A protein surface that mixes oily side chains with charged groups and exposed backbone poses a chemical problem: a binder has to cover the oily parts while paying for every polar group it takes away from water. The surface here belongs to a Fic/DOC family protein from Tindallia californiensis, possibly a single domain of it, and the binder is a 64-residue miniprotein. Every structure and every verdict on binding below comes from computation, with nothing measured.

Target sequence: MGDILDPKIEENTNHHVTDVVNYIKGSQCATKRLRELPICNRLMKETHAILLKDVRGEEKNPGEFRRSQNWIGPSGSTLNTALYIPPNVEDMEEAMAGLEKFINEEDNLDSLIKIALIHYQFETIHPFLDGNGKIGRLLNNLFLMETGILRIDVKKNQRRVGSFLQCSIKCGK

Starting binder: MKLFLPRKRTPTMVVIDDPDEFTRQVKRVVRERNSDEDDLVGIADVAIRVLLRQAGLPVDDDDD

A model of the two together, with the target as the first chain:
Amino acid sequence: MGDILDPKIEENTNHHVTDVVNYIKGSQCATKRLRELPICNRLMKETHAILLKDVRGEEKNPGEFRRSQNWIGPSGSTLNTALYIPPNVEDMEEAMAGLEKFINEEDNLDSLIKIALIHYQFETIHPFLDGNGKIGRLLNNLFLMETGILRIDVKKNQRRVGSFLQCSIKCGK
Amino acid sequence: MKLFLPRKRTPTMVVIDDPDEFTRQVKRVVRERNSDEDDLVGIADVAIRVLLRQAGLPVDDDDD
Repeated sequence: MGDILDPKIEENTNHHVTDVVNYIKGSQCATKRLRELPICNRLMKETHAILLKDVRGEEKNPGEFRRSQNWIGPSGSTLNTALYIPPNVEDMEEAMAGLEKFINEEDNLDSLIKIALIHYQFETIHPFLDGNGKIGRLLNNLFLMETGILRIDVKKNQRRVGSFLQCSIKCGK
Repeated sequence: MKLFLPRKRTPTMVVIDDPDEFTRQVKRVVRERNSDEDDLVGIADVAIRVLLRQAGLPVDDDDD
């Protein structure tokens, strides 16, 4: 909360502007791509390449699933000190294939519940070296748009979408 | 319908046999917790707990 008013934030505006521009472009490209592809691993990889363009080094493998073990934890964490260790590469590939199948299966699940499960699965599988949070939030928005949930509860969902964008700017460093 | 649940030891696959009943259970618990019904994080937490109970697997944050 107090960090939002930090004067140093103004000096870092160029990094935040690039992140916002890439997120908007990634969202626009993904939305357009849905005319040709379902929500699938290919769409995620294409969108990831756009999101990481010019803000990440080549070592973060834009547009590709990770080929090495990653971990989640505070800055400076190692594999031995991490809060959470995602699946190894082989299990991650299998899990993403299963997630892709789950996403595209016809079912009678409530749409919000299905979206929540997909988001949970994606973030726990954590298939990219970087940018998992941005892709996860973008997927939520794509699903909300595709299912029509935004039409039913527009004010509430608009606030949540706006919160995701604000959180992405502040949290996505 | 199968979901991957990454556990520390081995991945666990669970199946949703009755989507309508599952949906009703999740919504009931969300309301009982006074959670916002559009809170995706909260909904996911409840849904995973319901799945774990149905599969006979431990539910975290429970001391009993």

The binder presents its first strand and two helices to the target. A script picks the edits, and each mutant is built from and compared with the best design so far, called the current lead.

What happens with asparagine in place of Thr23, in the binder's first helix? The mutant ranks better and becomes the current lead. Threonine rests against the target's Asp110 and Ile113. Asparagine keeps that contact, adds Leu109, and hydrogen-bonds to the target's backbone at Asn108 and Asp110. Its amide seems to suit this exposed loop well enough to outweigh some packing lost by the binder's Met1 and Leu3.

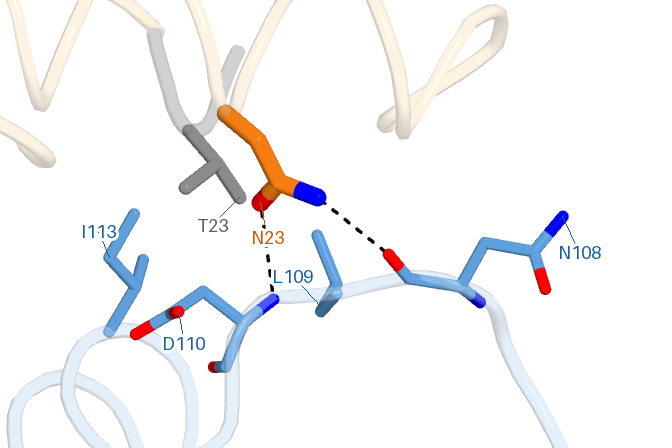
Asparagine in place of Thr23 near the target's Asn108, Leu109, Asp110 and Ile113, with the old side chain gray, the new one orange and target residues blue. Only one of the repeated predictions is pictured each time, with dashes for its possible hydrogen bonds; the text counts only contacts that most of the models share.

How about threonine in place of Leu3 and asparagine in place of Phe4, in the first strand, with phenylalanine in place of Ile43 in the second helix? This mutant ranks far worse. In the current lead, Leu3 meets the target's Gln121, Phe4 covers Pro87 and Ala95, and Ile43 lies against Ile113 and Ala116. The mutant cannot be placed reliably, so lost oily surface on the strand and crowding at the helix both remain guesses.

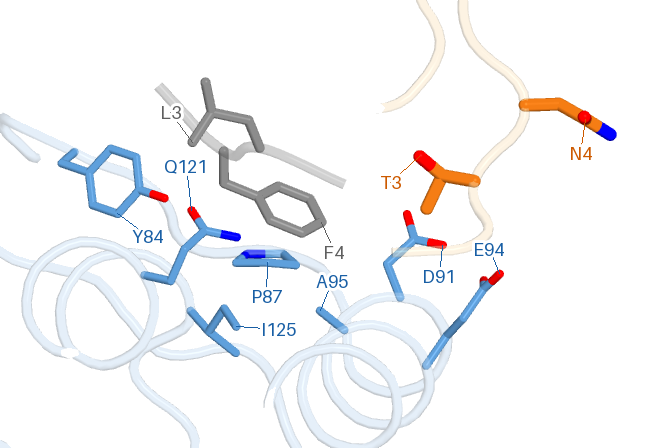
Asparagine at 4 and threonine at 3, overlaid on the earlier pose near the target's Pro87, Ala95 and Gln121.

What of arginine in place of Lys27 in the first helix, plus lysine in place of Ala47 and glutamate in place of Leu51 in the second? The set is predicted to be very harmful, and no dependable pose emerges. Lys27 has a salt bridge to the target's Asp110, which arginine could in principle keep. Ala47 and, faintly, Leu51 touch the target's Leu117, so charges beside that oily residue are the likelier trouble.

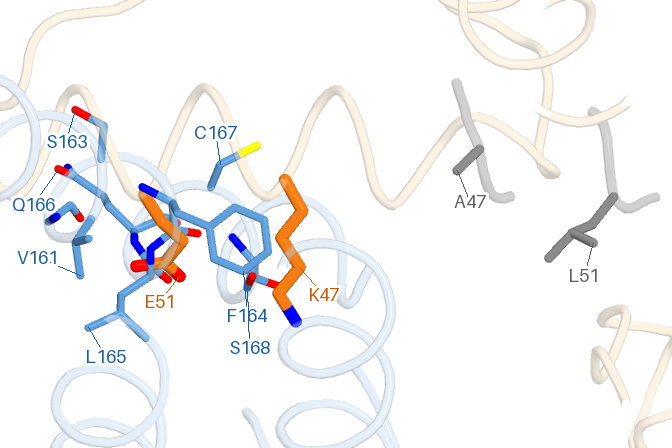
Lysine at 47 and glutamate at 51, overlaid on the earlier pose with target residues Val161 to Ser168.

Suppose the binder takes glutamine in place of Leu5 in the strand, asparagine in place of Phe22 in the first helix, and asparagine in place of Asp38 in a loop? It is far less likely to bind, by the model, which finds no convincing pose. Leu5 and Asp38 only graze the target, whereas Phe22 sits on its Leu109 and Ile113. Losing that ring is a plausible cause, though it is not tested alone.

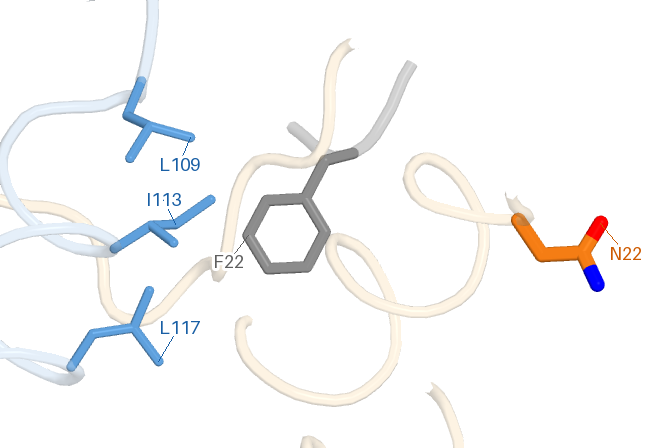
Asparagine in place of Phe22, overlaid on the earlier pose near the target's Leu109, Ile113 and Leu117.

What follows from threonine in place of Phe4 and valine in place of Pro6, both in the strand, with proline in place of Ala47 in the second helix? These edits are predicted to weaken binding greatly. The original residues cover the target's Pro87 and Ala95, Tyr84, and Leu117 respectively, and the mutant's placement is uncertain. Proline tends to disrupt helices, so the damage may involve the fold as well as the interface.

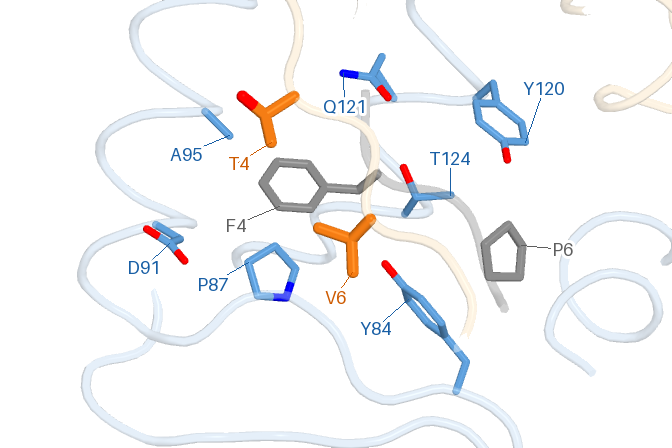
Valine at 6 and threonine at 4, overlaid on the earlier pose near the target's Tyr84, Pro87 and Ala95.

And alanine in place of Ile48, alone, in the second helix? The mutant is expected to be a much weaker binder. Isoleucine leans on the ring of the target's Tyr120, and with alanine no trustworthy pose remains. A methyl group is probably too small to fill that space, or to support the binder's own packing.

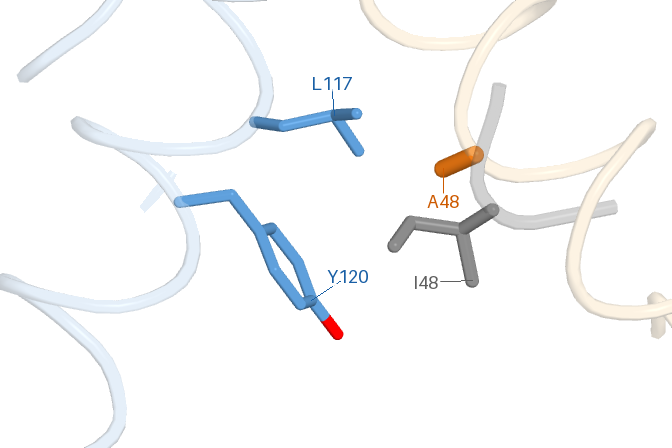
Alanine in place of Ile48, overlaid on the earlier pose near the target's Leu117 and Tyr120.

How does the binder fare with serine in place of Leu3 in the strand and asparagine in place of Lys27 in the first helix? It ranks far worse, without a credible pose. Serine offers less surface than leucine to the target's Gln121, and neutral asparagine cannot form lysine's salt bridge with the target's Asp110. Either loss could be responsible.

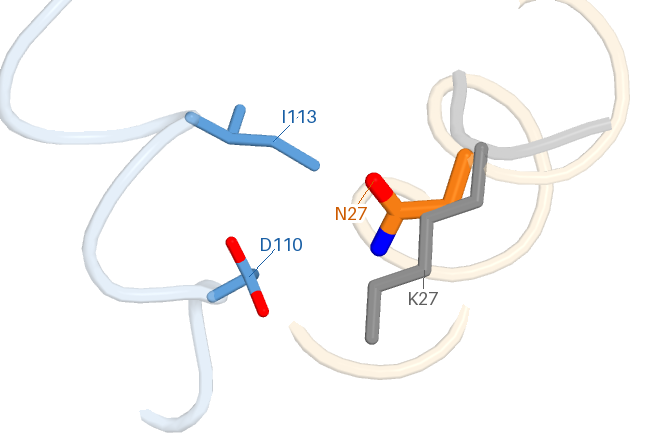
Asparagine in place of Lys27, overlaid on the earlier pose near the target's Asp110 and Ile113.

What about leucine in place of Phe4 and valine in place of Leu5, in the strand, with glycine in place of Ala44 in the second helix? The mutant ranks far better and takes over as the current lead. Leu4 gives up the ring's contacts with the target's Pro87 and Ala95 but keeps its own backbone hydrogen bond to Gln121. Val5 only brushes the target's Tyr120, and Gly44 largely drops alanine's contacts with Ala116 and Phe164.

The pose also shifts: the binder's Met1 gains the target's Asp107 and Leu109, and Leu3 gains Leu117, while the binder's Ile16 leaves Leu109. Smaller side chains may let the binder seat itself better, but no single edit can claim the gain.

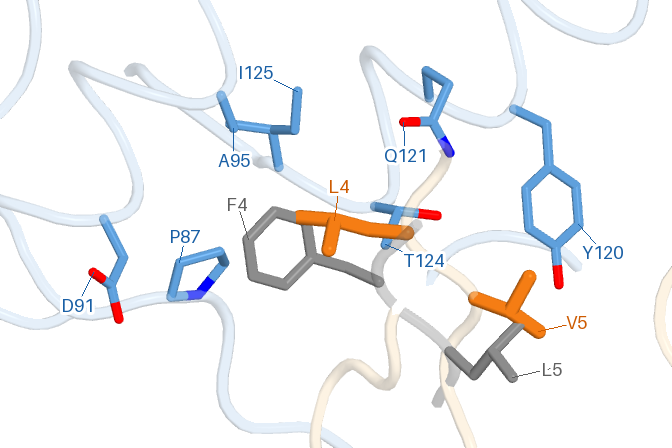
Leucine at 4 and valine at 5 near the target's Pro87, Ala95, Tyr120 and Gln121.

What does leucine in place of Arg9 do, in the loop after the first strand? It is predicted to be very harmful. Arginine hydrogen-bonds to the target's backbone at Leu79 and Ala82, and its main chain pairs with that of Ile85. With leucine these bonds vanish, only faint contact remains and the pose shifts. Exposed backbone carbonyls apparently call for a long hydrogen-bond donor here.

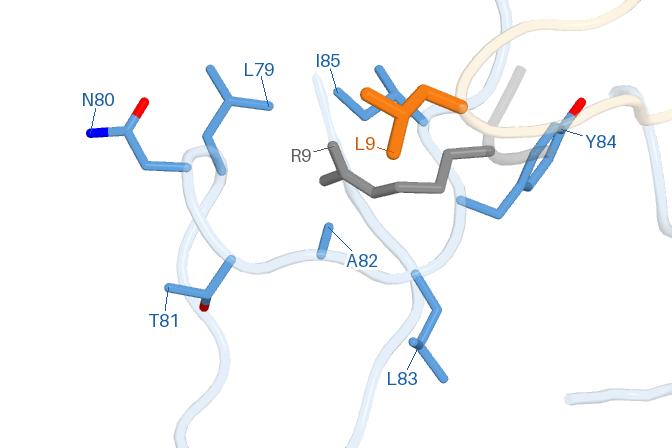
Leucine in place of Arg9 beside target residues Leu79 to Ile85.

What if the strand carries methionine in place of Leu4 and isoleucine in place of Val5? The mutant ranks worse. Met4 keeps the backbone bond to the target's Gln121 and reaches Pro87 and Ala95, as phenylalanine did, while Ile5 grazes Thr124 instead of Tyr120. The contacts do not explain the decline, and show that touching more of the target need not help.

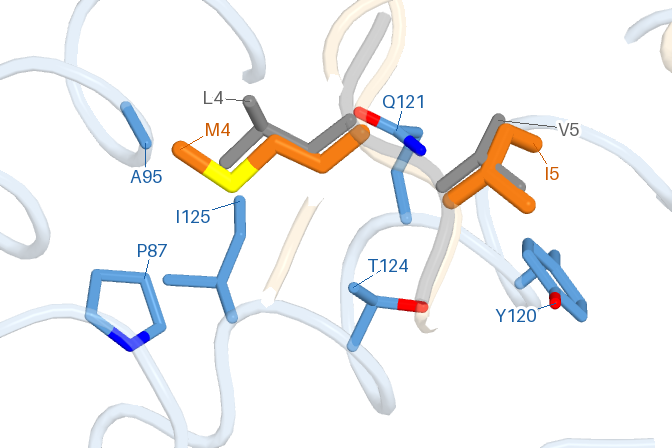
Methionine at 4 and isoleucine at 5 near the target's Pro87, Ala95, Tyr120 and Thr124.

How about glutamate in place of Asp20, in the first helix? The edit is predicted to be harmless but no gain, so the current lead stays. Both acids merely skim the target's Asn108, which probably leaves an extra methylene little to do.

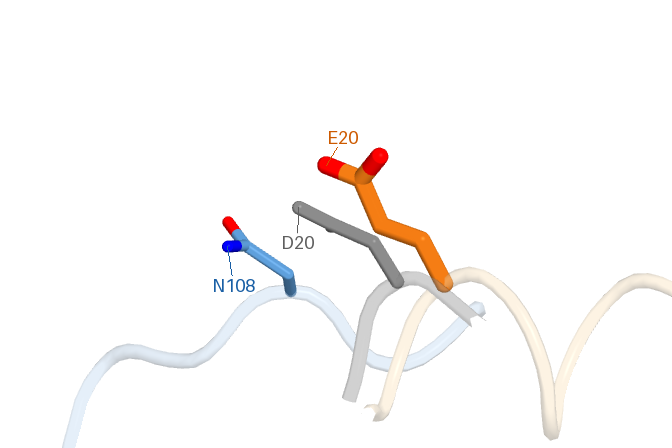
Glutamate in place of Asp20 near the target's Asn108.

What comes of lysine in place of Pro6 in the strand and valine in place of Pro19 in the first helix? The pair is predicted to strengthen binding, and this mutant becomes the current lead. Lys6 keeps proline's contacts with the target's Tyr84, Tyr120 and Thr124 and adds a hydrogen bond from its own backbone to Tyr120, perhaps through the amide hydrogen that proline lacks. Val19 meets the target's Asn108 and Leu109 as before. The binder's Arg9 also gains a bond to the backbone of the target's Asn80, and Leu40 reaches Leu144, though Met1 and Phe22 lose some packing. The two edits' shares cannot be separated.

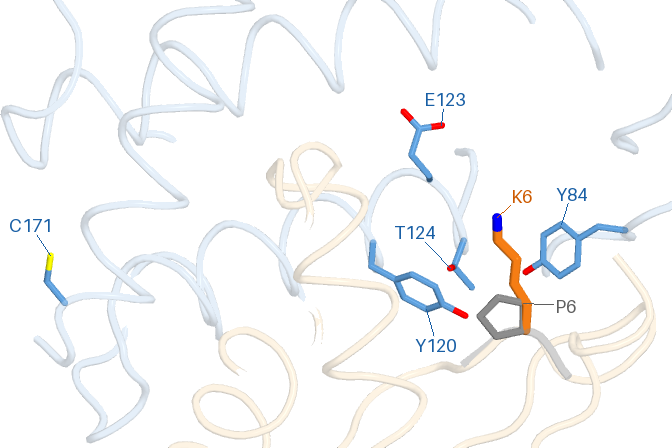
Lysine in place of Pro6 near the target's Tyr84, Tyr120 and Thr124.

And tyrosine in place of Asp38, in the loop between the helices? The mutant ranks about the same and is not carried forward. Aspartate now rests on the target's Gln166, while tyrosine finds no lasting partner, which suggests that this contact matters little.

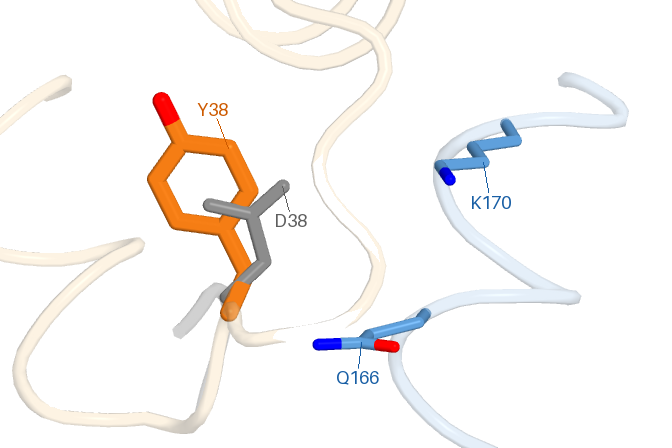
Tyrosine in place of Asp38 near the target's Gln166 and Lys170.

What about tyrosine in place of Lys8 in a loop, alanine in place of Pro11 in the second strand, and leucine in place of Val30 in the first helix? Predicted binding hardly changes, and the current lead stands. Position 8 grazes the target's Leu83 either way, Ala11 keeps Tyr84 but loses Pro87, and Leu30 loses Ile169. These contacts look dispensable, unless the edits offset one another.

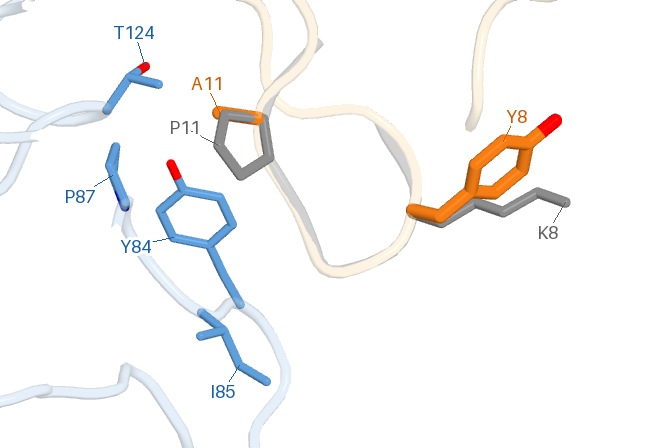
Alanine at 11 and tyrosine at 8 near the target's Tyr84, Ile85 and Pro87.

Suppose there is tyrosine in place of Met1 at the strand's start, threonine in place of Asn23 in the first helix, and serine in place of Asp38 in the loop? The mutant is expected to be a far weaker binder. Tyr1 keeps the target's Phe102 and Leu109 and adds Asp107, while Ser38 leaves Gln166. Thr23 loses the hydrogen bonds to the target's backbone at Asn108 and Asp110. That reverses an earlier helpful edit and probably contributes, though the others may too.

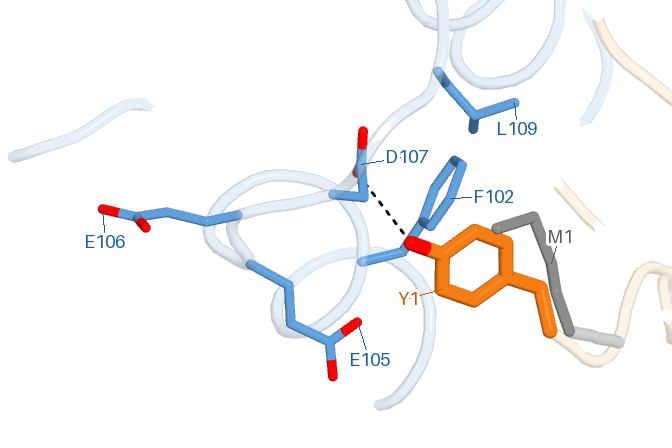
Tyrosine in place of Met1 near the target's Phe102, Asp107 and Leu109.

What happens with proline in place of Leu3 and isoleucine in place of Lys6, in the strand, and aspartate in place of Glu37 in the loop? By the model, the mutant is much less likely to bind, and it takes a different pose. Pro3 loses the target's Leu117 and Gln121, and Ile6 abandons Tyr84, Tyr120 and Thr124 for Leu117. Position 37 has no steady contact either way. Proline fits poorly in strands and may help dislodge this one.

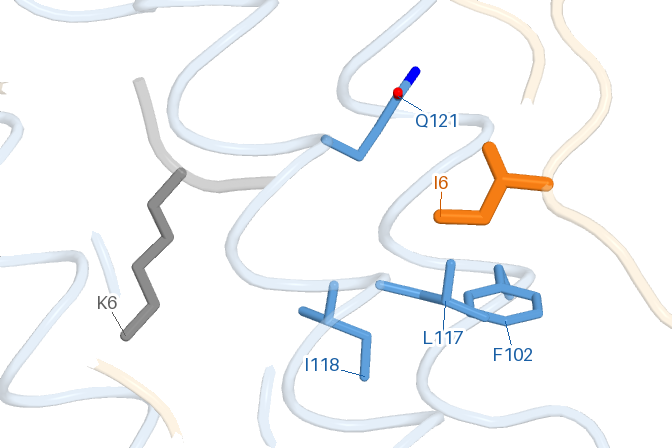
Isoleucine in place of Lys6, with the old binder overlaid on the new pose, near the target's Phe102, Leu117 and Gln121.

How does leucine in place of Ile43 fare, in the second helix? It is predicted to be harmless, with no advantage that would displace the current lead. Isoleucine touches the target's Ala116, and leucine adds Leu112 and Ile113. This oily patch seems to accept either shape.

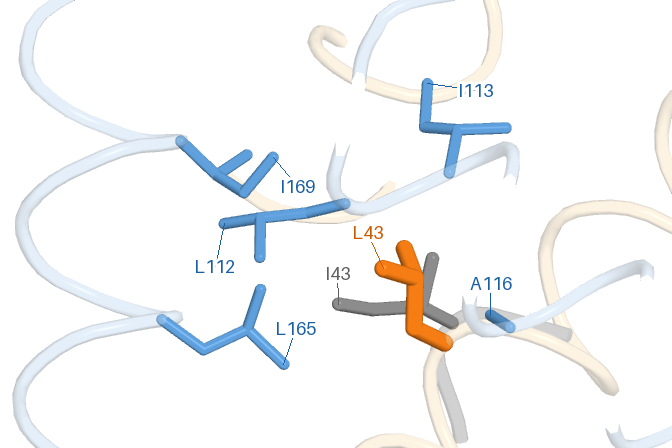
Leucine in place of Ile43 near the target's Leu112, Ile113 and Ala116.

What of tyrosine in place of Leu3 in the strand, with glutamine in place of both Ser35 and Asp38 in the loop? The mutant ranks worse. Tyr3 keeps the target's Leu117 and Gln121, adds Tyr120 and hydrogen-bonds to the backbone of Leu117, while neither glutamine holds a contact. Meanwhile the binder's first helix loses packing at Val19 and Asn23, and Lys27 loses its salt bridge to the target's Asp110. Those distant losses may outweigh the local gain.

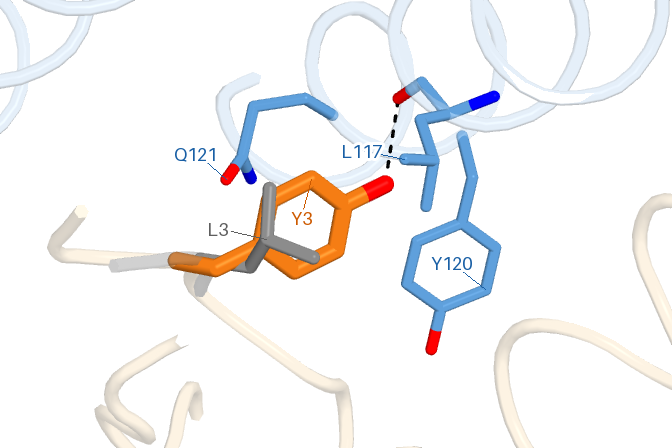
Tyrosine in place of Leu3 near the target's Leu117, Tyr120 and Gln121.

And glutamine in place of Arg31, in the first helix? The mutant ranks about level with the current lead and is not kept. Arginine skims the target's Ile169, Lys170 and Gly172, while glutamine rests on Lys170 and hydrogen-bonds to the backbone of Ile169. At this edge, the new bond may only replace one with water.

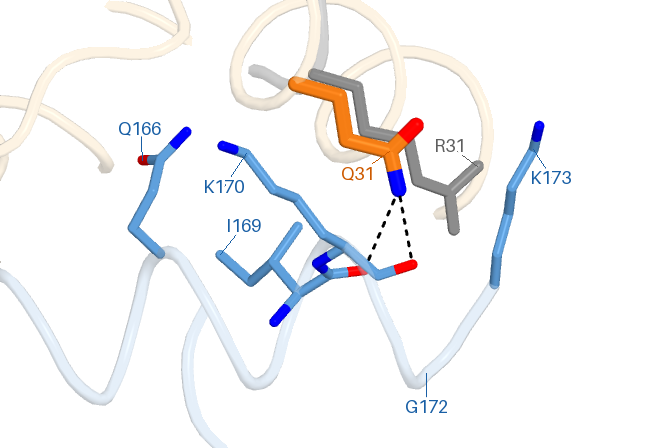
Glutamine in place of Arg31 near the target's Ile169, Lys170 and Gly172.

The best design overall therefore carries Leu4, Val5, Lys6, Val19, Asn23 and Gly44. It ranks far better than the start, and its interface is predicted with confidence.

Final binder: MKLLVKRKRTPTMVVIDDVDEFNRQVKRVVRERNSDEDDLVGIGDVAIRVLLRQAGLPVDDDDD

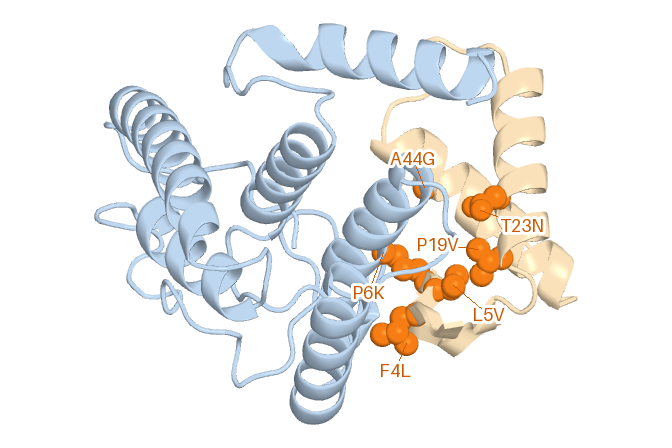
The final complex, with the target pale blue, the binder pale orange and side chains that differ from the start as orange spheres.

The predictions favor oily side chains over the target's central helical surface: the binder's Leu3 and Phe22 on Leu117, Val26 on Ile113, Leu40 and Ile43 around Ala116, and Ile48 on Tyr120. Of these, the need for bulk at 48 is the most directly supported, and 43 also accepts leucine. They favor polar partners on the target's loops, with Arg9 bonding to the backbone around Leu79 to Ala82, Asn23 to the backbone at Asn108 and Asp110, and, less certainly, Lys27 pairing with Asp110. Along the strand they favor Leu4 and Lys6, whose backbones bond to the target's Gln121 and Tyr120, though Leu4 helps only as tested alongside Val5 and Gly44, and Lys6 alongside Val19.

The predictions argue against an oily residue at binder position 9 or a small one at 48. With less certainty, since those edits come in groups, they also discourage small polar residues at 3, 4 and 22, charges at 47 and 51, and proline at 3 or 47. Edge positions such as 20, 31 and 38 tolerate the single edits tried, and extra contacts alone are no sign of stronger predicted binding.